# Substitutions in a nanobody against a fibronectin type-III domain-containing protein

The target is a fibronectin type-III domain-containing protein from Ovalentaria.

Target sequence, possibly only part of the protein: SQNESSITLQWNKINNNISFVLQYDGTETNISSPAGDGPVIHTVTSLTAGTKYTFTLFSVLDNVRSSGVSIAAVTKPQNAEGFRSSIQDESSITLQWNKINNSTSFVLQFNGSETFISSPDGDGPVTHTVSSLTAGTRYTFTLFSVFESIRSSGVQLTAVT

Starting nanobody, numbered sequentially rather than by an antibody scheme: QVQLQESGGGLVQAGGSLRLSCAVSGSLSSLYSLDWYRQAPGKQRELVASLTKDGRTAYADSVKGRFTITRDNAKNTVYLQMNSLKPEDTAVYYCHAAFEYLGPVDFYFIYWGQGTQVTVSS

All structures and binding outcomes here are computed predictions, not measurements.

Design 1. It would seem that H96->S, in the binder's CDR3, lowers predicted affinity relative to the starting design. Serine replaces an imidazole ring with a short hydroxyl side chain. Neither version can be placed reliably on the target, so contacts cannot explain the decline.

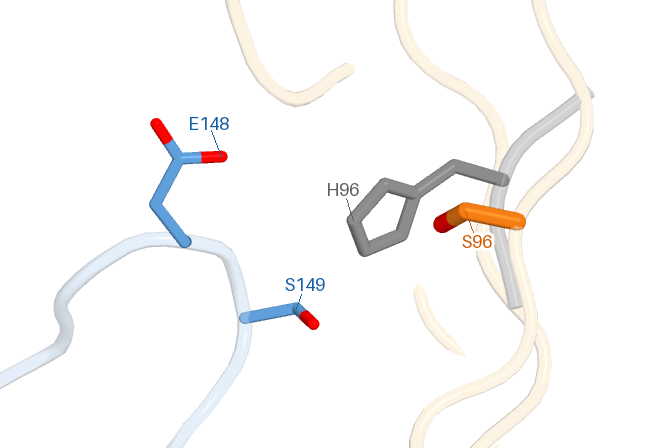
Binder H96->S is shown with target E148 and S149, with the old side chain gray, the new one orange and target residues blue. Here and below, any dashes link polar atoms that lie close in one sampled model; a bond that most other predictions lack is treated as absent in the text.

Design 2. The D35->H/Y101->W/D106->N/F109->S variant's predicted affinity decreases. It removes acidic groups from CDR1 and CDR3, enlarges one CDR3 aromatic and deletes another. The binding position remains uncertain, and no single substitution can be blamed. The starting design remains the current lead.

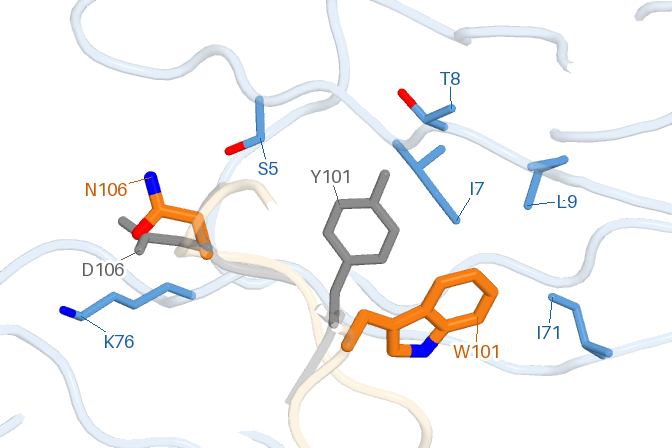
Binder D106->N and Y101->W are shown with target S5, I7, T8, L9, I71 and K76.

Design 3. Per the model, binding after I110->T/Y111->F in CDR3 moves upward, and this becomes the current lead. A credible pose now appears. Binder T110 forms a backbone-to-backbone hydrogen bond with target A72, rests against target V74 and hydrogen-bonds to target E148, while binder F111 makes no lasting contact. Threonine keeps isoleucine's branched shape but adds a hydroxyl, plausibly suiting a spot both greasy and acidic, although the substitutions are not tested separately.

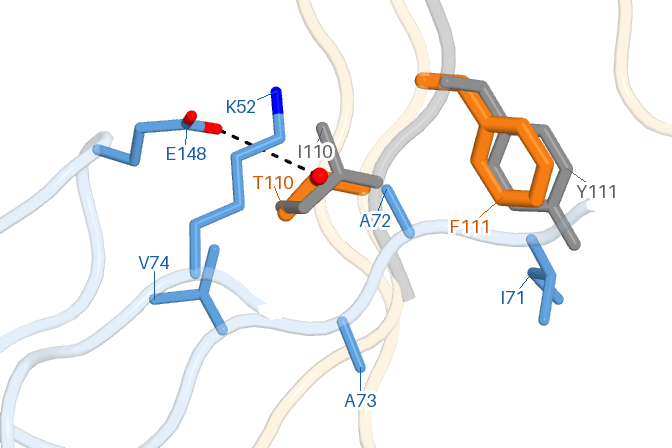
Binder I110->T and Y111->F are shown with target K52, I71, A72, A73, V74 and E148.

Design 4. Against the current lead, S33->Y in CDR1 is predicted to make a much poorer binder. Binder S33 only grazes target S149, and with tyrosine the pose becomes unreliable. There may be too little room for a large ring.

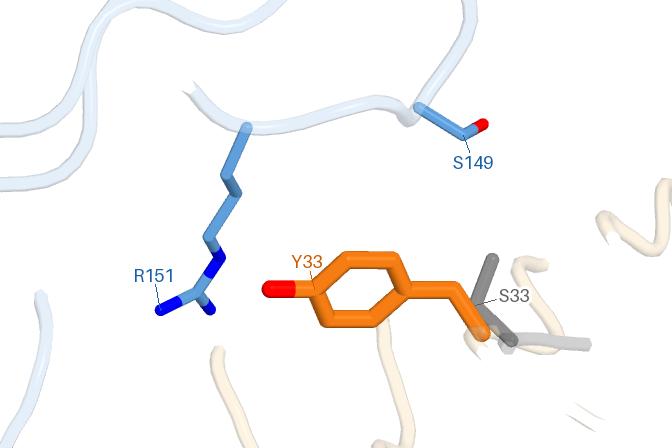
Binder S33->Y is shown with target S149 and R151.

Design 5. In the D106->Q variant, predicted recognition of the target is poorer than in the current lead. Binder D106, in CDR3, shares a backbone hydrogen bond with target K76, and the variant has no dependable pose. Glutamine has the same backbone groups, so the loss may instead reflect aspartate's influence on loop shape or its negative charge near the lysine.

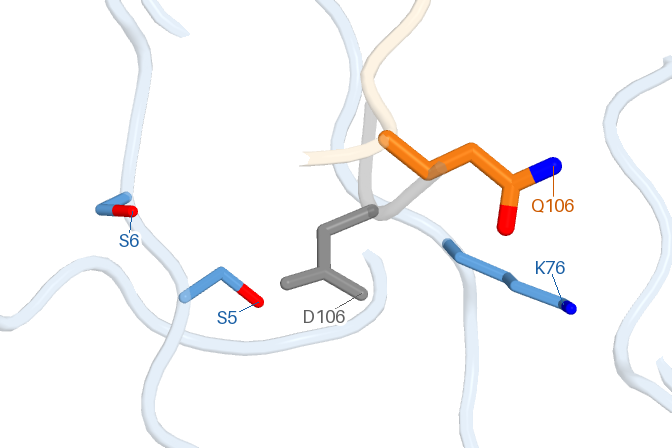
Binder D106->Q, laid onto the earlier design's pose, is shown with target S5, S6 and K76.

Design 6. It would seem that Y32->W in CDR1 leaves predicted affinity lower. Binder Y32 lies against target I150 and hydrogen-bonds to the backbone of target R151. Tryptophan is bulkier and lacks the hydroxyl, which may explain why the model no longer settles on a pose.

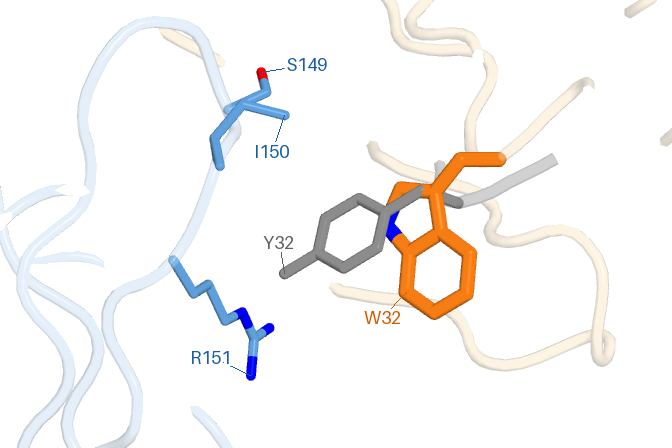
Binder Y32->W is shown with target S149, I150 and R151.

Design 7. The T110->S variant's predicted affinity falls sharply, and its placement becomes uncertain. Serine retains a hydroxyl that could meet target E148 but loses the methyl group. That branch probably helps the binder fit against target V74 and favors the extended backbone that pairs with target A72.

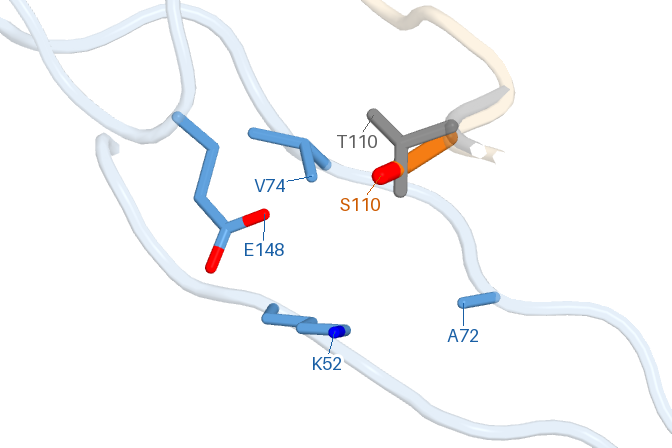
Binder T110->S is shown with target K52, A72, V74 and E148.

Design 8. Per the model, binding after T110->R moves downward. Arginine could in principle form a salt bridge with target E148, yet no trustworthy pose emerges. Taken with isoleucine and serine, this suggests that the position needs compact branching and a hydroxyl together.

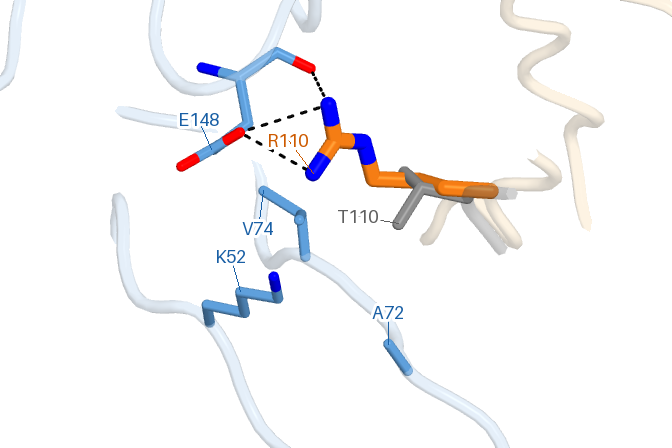
Binder T110->R is shown with target K52, A72, V74 and E148.

Design 9. Against the current lead, D106->I/F107->I in CDR3 is predicted to weaken the binder. In the lead, binder D106 pairs with the backbone of target K76, and binder F107 nestles against target I7, A73 and T75. The variant gives up both the charge and the ring and cannot be positioned with confidence. Either change could be responsible.

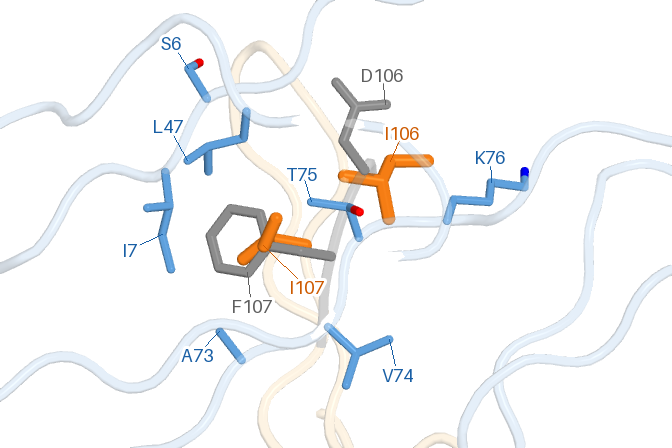
Binder D106->I and F107->I are shown with target S6, I7, L47, A73, V74, T75 and K76.

Design 10. In the Y32->F/Y108->Q variant, predicted recognition is far poorer, and the pose is unresolved. Phenylalanine lacks the hydroxyl that binder Y32 can offer the backbone of target R151. Binder Y108, in CDR3, pairs with the backbone of target V74 and leans on target K76 and I150, a surface glutamine may cover poorly. The two effects cannot be separated.

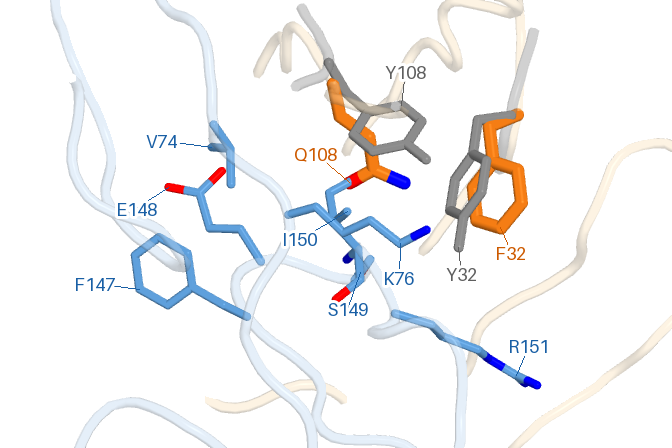
Binder Y32->F and Y108->Q, laid onto the earlier design's pose, are shown with target V74, K76, S149, I150 and R151.

Design 11. It would seem that D35->L/Y108->M leaves predicted affinity much lower, again without a convincing pose. Leucine cannot reproduce the side-chain hydrogen bond from binder D35 to target S149. Methionine is hydrophobic but lacks the flat ring that binder Y108 presents to target K76 and I150. Either loss could account for the drop.

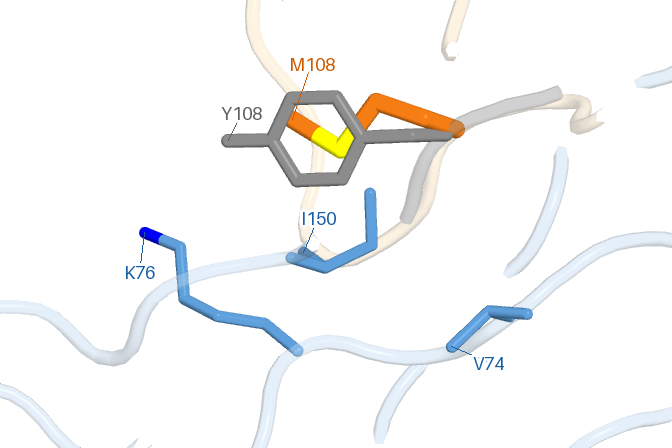
Binder Y108->M is shown with target V74, K76 and I150.

Design 12. The P104->S variant's predicted affinity increases, making it the current lead. Neither residue at this CDR3 position holds a contact with the target, but binder F107 now also reaches target S5 and L47. Removing proline's backbone constraint may let the loop settle more closely.

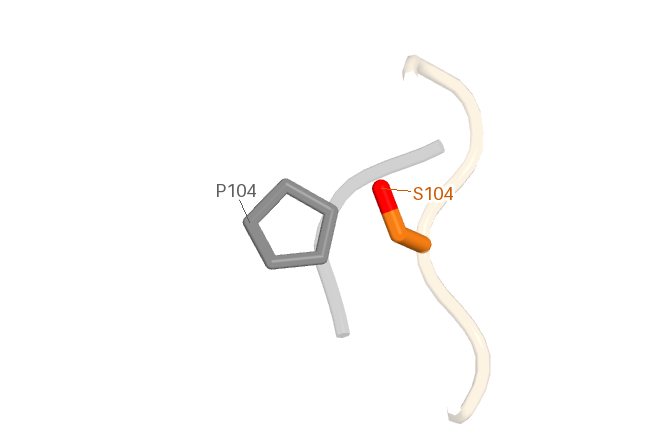
Binder P104->S is shown, with no target residue near enough to draw.

Design 13. Per the model, binding after Y32->W, now on the lead carrying S104, moves steeply downward. Binder Y32 still meets target I150 and the backbone of target R151, and tryptophan again leaves the pose in doubt. The repeat strengthens the inference that this site favors tyrosine's size and hydroxyl.

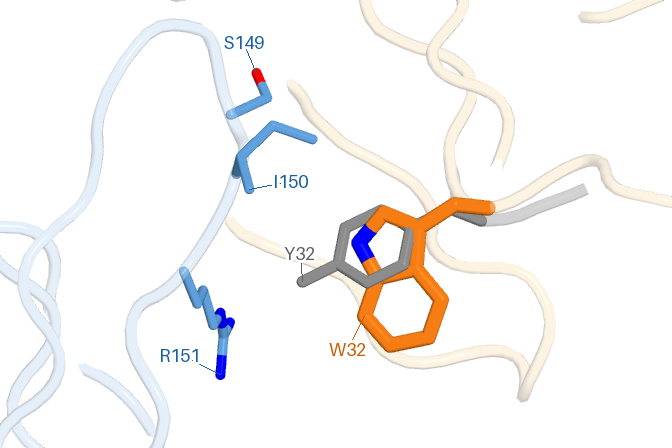
Binder Y32->W is shown with target S149, I150 and R151.

Design 14. Against the current lead, V105->P in CDR3 is predicted to give a better binder, and it is carried forward. Binder V105 just brushes target K76, and proline makes no persistent contact. However, neighboring binder S104 now touches target I7 and hydrogen-bonds to the backbone of target T8. Proline may hold the loop in a helpful turn here, although it is better removed one position earlier.

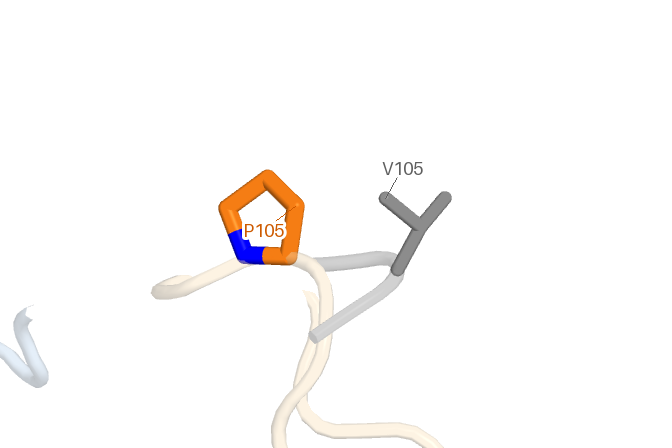
Binder V105->P is shown, with no target residue near enough to draw.

Design 15. In the L34->M/Y101->S/F107->I/F111->Y variant, predicted recognition improves, making it the current lead. Binder positions 34, in CDR1, and 111 stay clear of the target. In CDR3, S101 gives up tyrosine's contacts with target I7 and T8, while I107 keeps target S6 and I7 but loses S5, L47 and T75. Binder F109 gains contact with target I7, perhaps because the smaller residues make room. No substitution can take individual credit, but isoleucine's acceptance at 107 casts suspicion on D106->I in design 9.

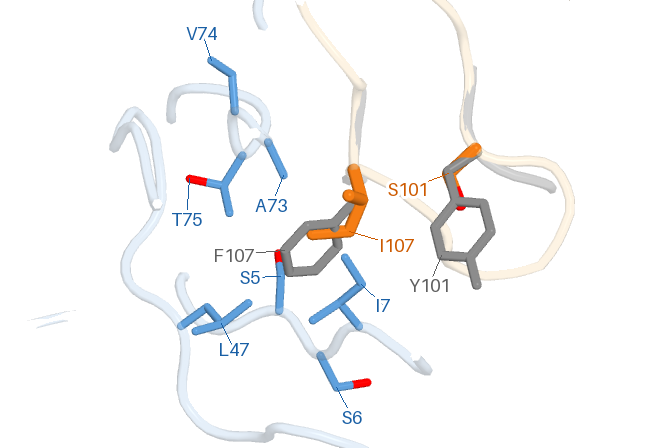
Binder F107->I and Y101->S are shown with target S5, S6, I7, L47, A73, V74 and T75.

Design 16. It would seem that L28->F/S30->N leaves predicted affinity about where it was. Neither CDR1 position engages the target consistently before or after, which fits the lack of effect. The pair is not carried forward.

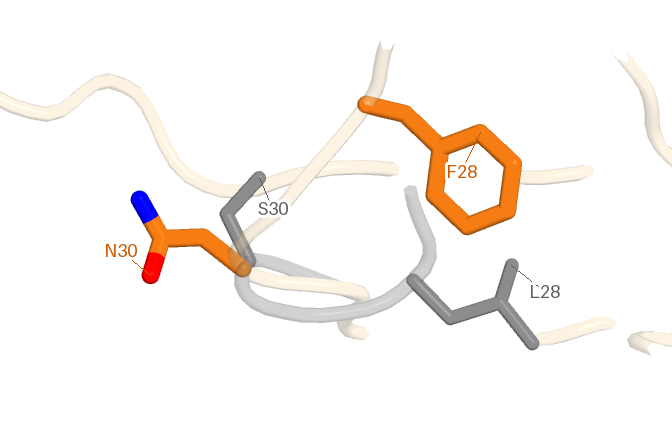
Binder L28->F and S30->N are shown with the old binder laid onto the new pose and no target residue near enough to draw.

Design 15 is the best overall, with far better predicted binding than the start and a moderately confident interface. It carries L34->M/Y101->S/P104->S/V105->P/F107->I/I110->T, with position 111 back to tyrosine.

Final sequence: QVQLQESGGGLVQAGGSLRLSCAVSGSLSSLYSMDWYRQAPGKQRELVASLTKDGRTAYADSVKGRFTITRDNAKNTVYLQMNSLKPEDTAVYYCHAAFESLGSPDIYFTYWGQGTQVTVSS

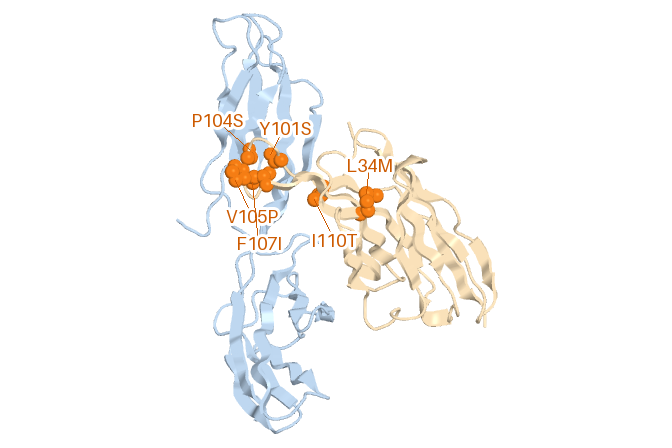
The whole final complex is shown with the target pale blue, the binder pale orange and side chains that differ from the start as orange spheres.

The predictions favor a CDR3 that runs alongside the target like an added strand, with the backbones of binder D106, Y108 and T110 pairing with target K76, V74 and A72. Threonine at 110 has the clearest support, offering a branch for target V74 and a hydroxyl for target E148. Aspartate at 106 and tyrosine at 108 appear worth keeping, though 108 is changed only in combinations. Hydrophobic binder I107 and F109 cover the patch around target I7, which binder S104 also reaches once proline occupies 105.

The predictions also favor tyrosine at binder position 32, facing target I150 and R151, and a small residue at 33. Binder D35 and Y37 hydrogen-bond to target S149, while binder H96 and W112 meet target E148. Binder L47 contacts target F116, and binder R56 forms a salt bridge with target E114 despite the nearby positive charge of target R151. Of these, binder Y37, L47, R56 and W112 are never varied.

What the predictions disfavor is added bulk at binder positions 32 and 33, proline at 104, and replacing D106 or T110, even with as close a match as serine for threonine.